Tuning a minibinder against the galactitol-specific phosphotransferase enzyme IIB component

The target is the galactitol-specific phosphotransferase enzyme IIB component: MNKKIIFACTSGIATSAVATEKVVQYCKSQGINVDPIQSNIGTIGKQDGMADLIIVTSAVKTELTTPVLNGLPLLTGFGEEELLEKIVAILKK

The starting minibinder is: SYFRRMLREIRRRARTRREGERGFREFLDRYFEVAARVDDDEEFAELNRDFFDALAELVAMIRRL

The predicted pose of the binder on its target:
């Protein structure tokens, strides 16, 4: 039962492997196996419906059916725990 | 710019790490709210430059609290 999370960043702000690993490890501790997918903010519209969650590091103007969360707390460390809890809540169905 | 004004207000107001982090959350919420209303690509690019410039300063300020 693997969930898919798209990490979408701009060329100026990259979601690091460390931030991606934090999400994967936290979800695993909560009983959820995650397949992380790195993508670009400009191409996520073509990926709508392909993942269970999209995490972005900048605003997205494209309307998406997949849930979207702001991932900047993973990069700054401010509010990281709250974001991780929201991620799990979305993935639990 | 709007985000530099917001940064100045947070800098004046926040005295503790928790107050700074609350300001950070407000800063992000406002960015996404404002960005949703910008249709013009050039205005969107300018908004992003203003936001991320001010964000870097905000993060540095909070880390010193």
């Amino acid at each position: 039962m693997n969930k898919k999370i798209i990490f979408a960043c701009t060329s100026g702000i990259a979601t690091s492997a460390v931030a991606t690993e934090k999400v994967v490890q936290y979800c695993k501790s909560q009983g959820i196996n995650v397949d992380p997918i790195q993508s670009n903010i400009g191409t996520i519209g073509k990926q709508d419906g392909m993942a269970d969650l999209i995490i972005v590091t900048s605003a997205v103007k494209t309307e998406l059916t997949t849930p979207v969360l702001n991932g900047l707390p993973l990069l700054t460390g401010f509010g990281e725990e709250e974001l991780l809890e929201k991620i799990v809540a979305i993935l639990k169905k | 710019s709007y985000f530099r004004r917001m940064l100045r207000e947070i800098r004046r107001r926040a005295r503790t790490r928790r107050e700074g982090e609350r300001g950070f959350r407000e800063f992000l919420d406002r960015y996404f709210e404002v960005a949703a209303r910008v249709d013009d690509d050039e205005e969107f690019a300018e908004l992003n430059r203003d936001f991320f410039d001010a964000l870097a300063e905000l993060v540095a300020m909070i880390r010193r609290l």

Every structure and binding effect here is computed, and none has been measured in an experiment.

What does A35Y+R63M do to the binder? Predicted affinity falls sharply, and the variant has no reliable bound pose. Binder A35, in helix 2, only grazes target A59 and K61, while R63, in helix 3, hydrogen-bonds to the backbone of target T76 and rests on F78. Tyrosine may be too bulky, and methionine cannot donate that bond, so either could be responsible.

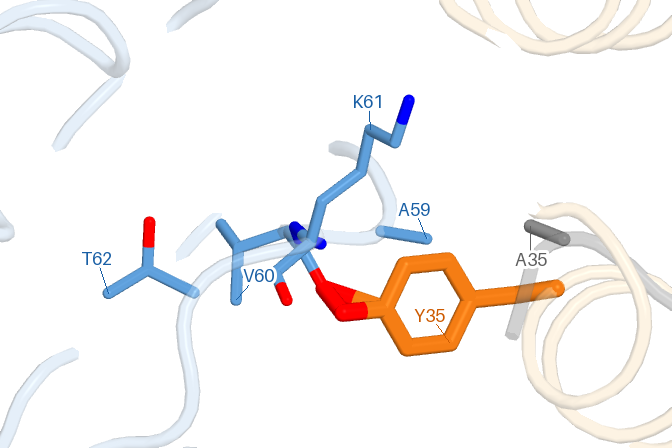
A35Y, with the old side chain gray, the new one orange, and target A59, V60, K61 and T62 blue. In every panel, a dashed line is a polar contact in that particular model; only those that persist from model to model count as bonds in the text.

How about Y31L+F44W? The pair is predicted to be damaging, and its placement is uncertain. Binder Y31 lies against target S58 and A59 and hydrogen-bonds to the A59 backbone, while binder F44 meets A59 and K61. Leucine lacks tyrosine's hydroxyl, and tryptophan may not fit where phenylalanine does.

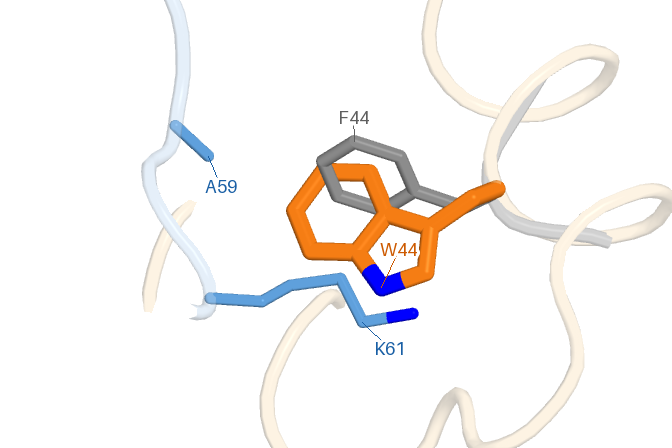
F44W, laid onto the earlier design's pose, beside target A59 and K61.

What comes of V59L, in helix 3? Predicted affinity falls steeply. Binder V59 nestles against target T76 and F78. Leucine is just one carbon larger but branches differently, and it yields no dependable pose, suggesting that shape matters here as well as hydrophobicity.

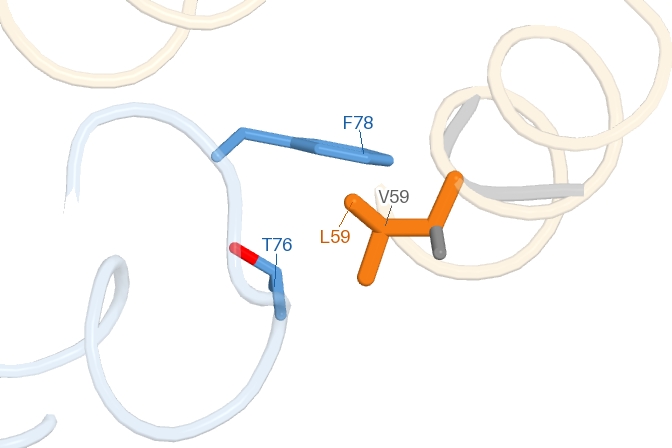
V59L, overlaid on the earlier design's pose, with target T76 and F78.

How does E21G+D41E fare? It is predicted to be very damaging, with no clear binding mode. Binder E21 leans on target F78, and binder D41 forms a salt bridge with target K61. Glycine removes a packing surface and may loosen helix 2, while glutamate keeps the charge but may put it in a worse place.

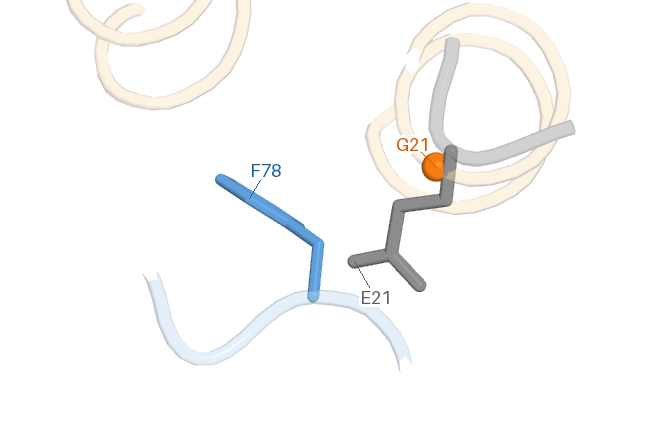
E21G beside target F78.

What happens with F24S+F32R, both in helix 2? Predicted affinity falls a long way. Binder F24 covers target P73, T76 and F78, and binder F32 contacts V56, S58, A59 and N70. A small polar group and a charged one probably suit these partly hydrophobic surfaces poorly, though there is no trustworthy pose to check.

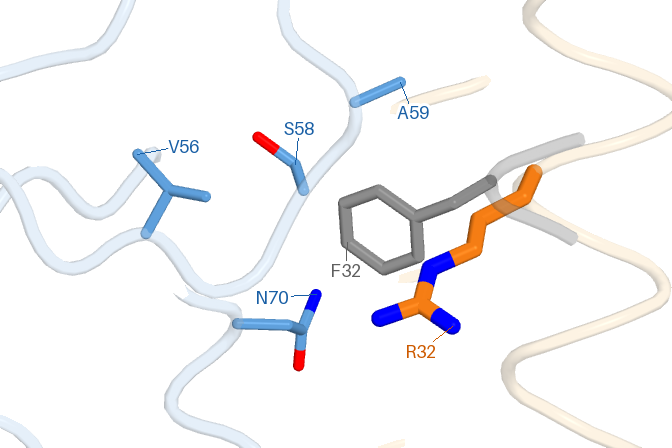
F32R among target V56, S58, A59 and N70.

And F44R, in helix 3? This change is predicted to be highly damaging, leaving the complex unresolved. It removes the ring that sits against target A59 and K61 and brings a positive charge near that lysine. Lost packing and repulsion are both plausible causes.

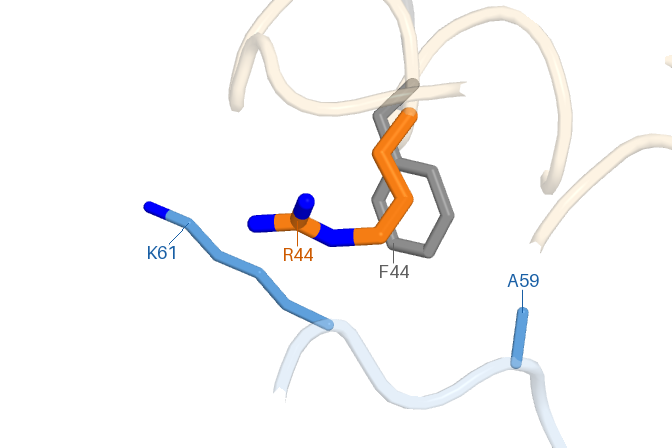
F44R next to target A59 and K61.

What is the effect of R25W? Predicted affinity falls. Binder R25, in helix 2, forms a salt bridge with target E82 that tryptophan cannot make. Without a reliable pose, the missing charge cannot be separated from the trouble of housing a large, rigid ring.

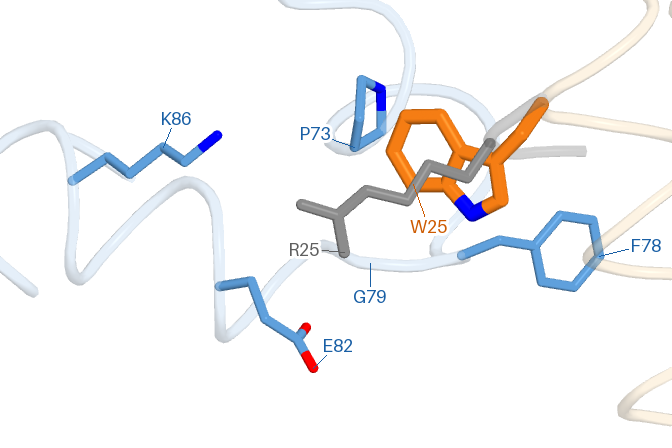
R25W with target P73, F78, G79, E82 and K86.

How does the design respond to F51A? Its predicted affinity falls heavily, and the docking becomes uncertain. Binder F51 reaches from helix 3 to target L72. Alanine is probably too short to cover that leucine, and losing the ring may also weaken the binder's own core.

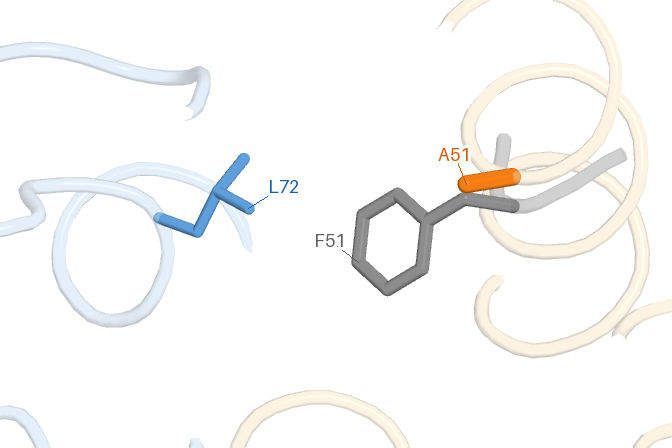
F51A beside target L72.

What about G20L+F24M? Together they are predicted to be severely damaging, and no convincing complex emerges. Binder G20 has no lasting target contact, whereas F24 spans target P73, T76 and F78. Methionine may be a poor substitute for the flat ring, or the new leucine one turn away may crowd the site.

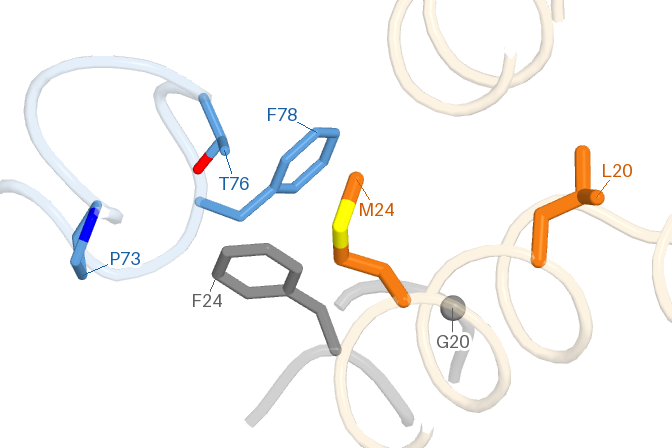
F24M and G20L near target P73, T76 and F78.

Where does L28Q+F32M lead? Predicted affinity falls sharply, with no settled pose. Glutamine puts a polar amide where binder L28 meets the hydrophobic L72 and P73 of the target, while methionine replaces the ring facing target V56, S58, A59 and N70. This variant alone cannot apportion the loss.

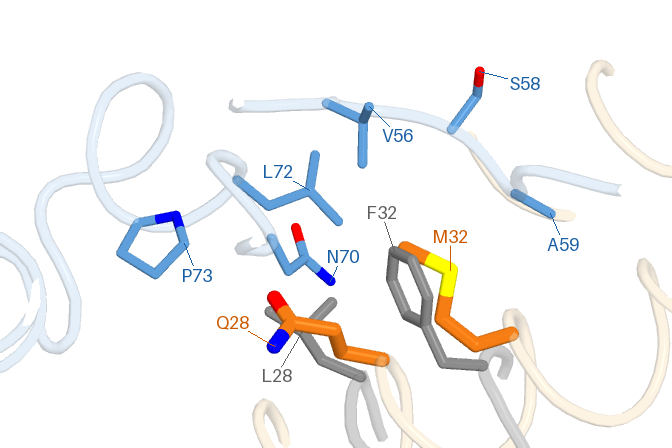
F32M and L28Q with target V56, S58, A59, N70, L72 and P73.

What does F32M do by itself? Predicted affinity rises, and this variant replaces the starting sequence as the working design. Binder M32 keeps target A59 and N70 but loses V56 and S58, and binder V59 slips off target T76. Those losses do not explain the gain, although a flexible chain may fit more comfortably. The result points to L28Q as the problem in the previous pair.

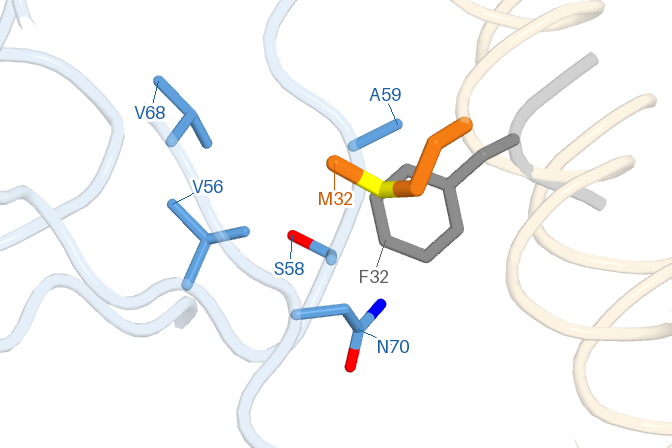
F32M among target V56, S58, A59, V68 and N70.

What if E21L is added? It is predicted to be very damaging. Leucine rests on target F78 just as glutamate does, so the contacts offer no explanation. A more hydrophobic side chain is not automatically better beside an aromatic ring.

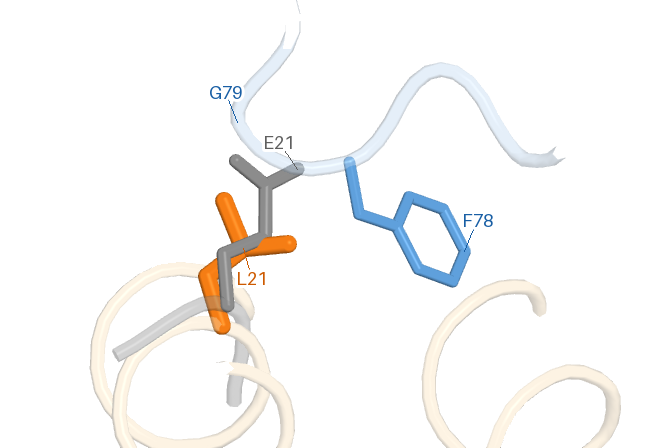
E21L beside target F78 and G79.

How does M32E compare with the working design? Predicted affinity falls. Glutamate trades methionine's packing against target A59 and N70 for a hydrogen bond to N70. Binder L28 also shifts from target L72 to N70, while binder F52 and V59 pick up L72 and T76, respectively. The new contacts may not repay the cost of partly burying a charge.

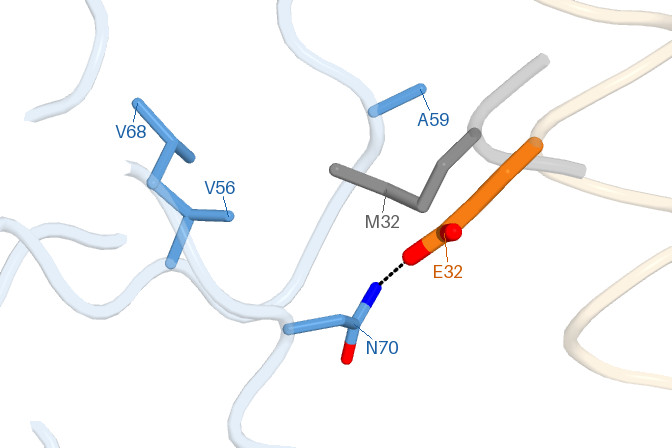
M32E with target V56, A59, V68 and N70.

What follows from E9R+R25V? The pair is predicted to be advantageous, and both changes join F32M in the working design. Binder position 9, in helix 1, makes no regular target contact before or after. V25 gives up the salt bridge and only brushes target G79 and E82. The contacts do not account for the gain, and neither change is isolated. Still, the bridge appears dispensable here, which makes bulk a likelier problem for R25W.

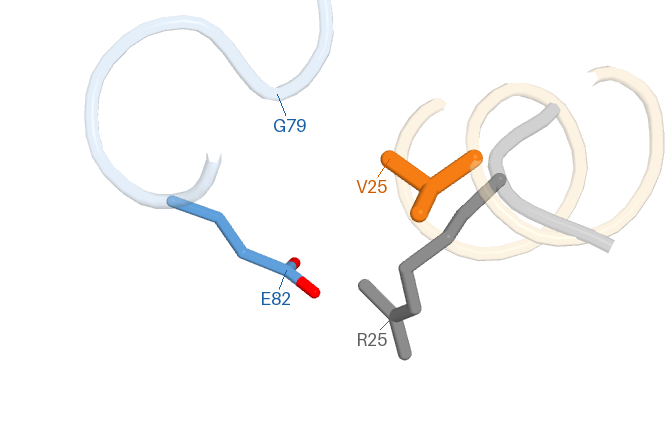
R25V near target G79 and E82.

How does L28Q behave as a single change? Predicted affinity falls steeply, and the binder can no longer be placed reliably. This agrees with L28Q+F32M and suggests that target L72 and P73 need the nonpolar partner that leucine provides.

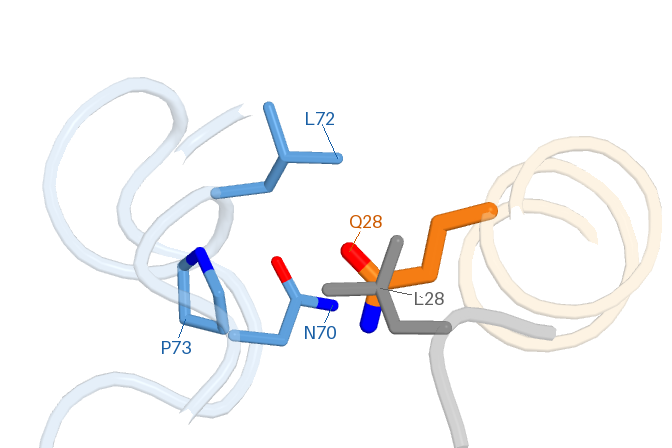
L28Q beside target N70, L72 and P73.

What do two alanines in helix 3, D41A+L55A, bring? They are predicted to be highly damaging, with the pose left in doubt. D41A removes the charge that pairs with target K61. Binder L55 only skims target L72 but may help hold the helices together, so either loss could matter.

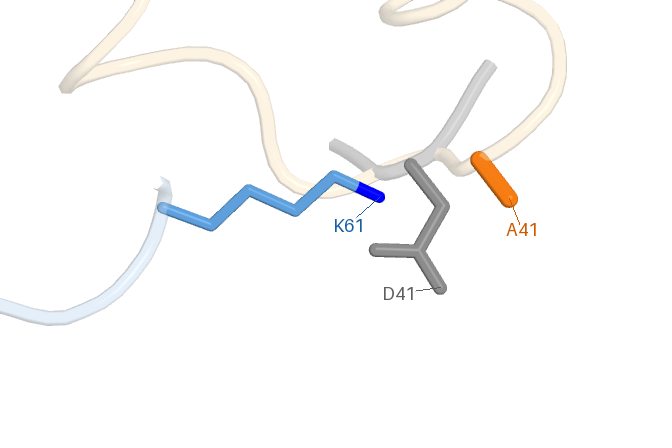
D41A next to target K61.

What about F24I+V38R? Predicted affinity falls greatly, and no clear pose remains. In the working design, F24 contacts target L72, P73, T76 and F78, a spread that isoleucine may not cover. Binder V38, in a loop, lightly touches target K61, where arginine could add repulsion.

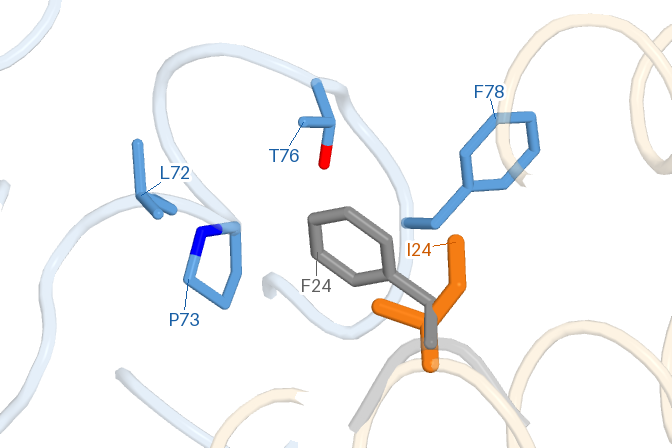
F24I with target L72, P73, T76 and F78.

How does G23A+A35G turn out? Predicted affinity rises, and both changes enter the working design. Binder position 23 has no persistent target contact in either form. A35 grazes target A59, while G35 grazes A59, V60 and K61. Alanine may steady helix 2, and glycine may allow a closer approach, but their contributions are not separated.

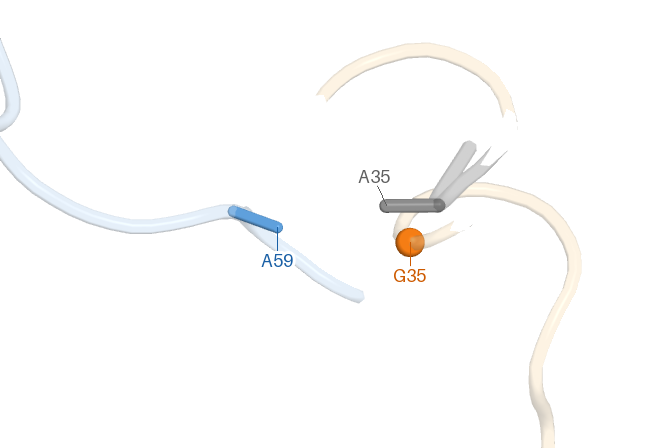
A35G beside target A59.

The best design overall carries E9R+G23A+R25V+F32M+A35G. It has a confidently modelled interface and a predicted affinity far above that of the start.

Its sequence is: SYFRRMLRRIRRRARTRREGERAFVEFLDRYMEVGARVDDDEEFAELNRDFFDALAELVAMIRRL

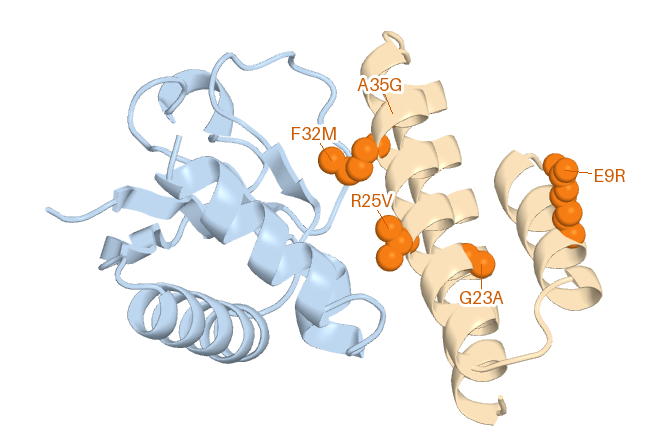
The final complex, with the target pale blue, the binder pale orange, and side chains that differ from the start as orange spheres.

The predictions favor a binder that covers target L72, P73, T76 and F78 with well-fitted hydrophobic side chains. Single changes support leucine at binder position 28, phenylalanine at 51 and valine at 59. F24 also looks important, though it is only ever replaced alongside another change. Binder E21, I62 and R63 complete the packing around target F78, with glutamate strongly preferred to leucine at 21.

Along the target loop from S58 to K61, the favored design keeps aromatic Y31, F44 and F52, with Y31 hydrogen-bonded to the backbone of target A59. It holds target K61 through a salt bridge from D41 and a backbone hydrogen bond from D39. Nearby, methionine at binder position 32 does better than phenylalanine or glutamate, and ends up against target V56, A59 and N70.

At the edges, the predictions lean toward smaller residues at binder positions 25 and 35, although both gains come from paired changes. They argue against a large ring at 25 and perhaps 35, a polar group at 28, a positive charge at 44, a trimmed side chain at 51 and extra bulk at 59.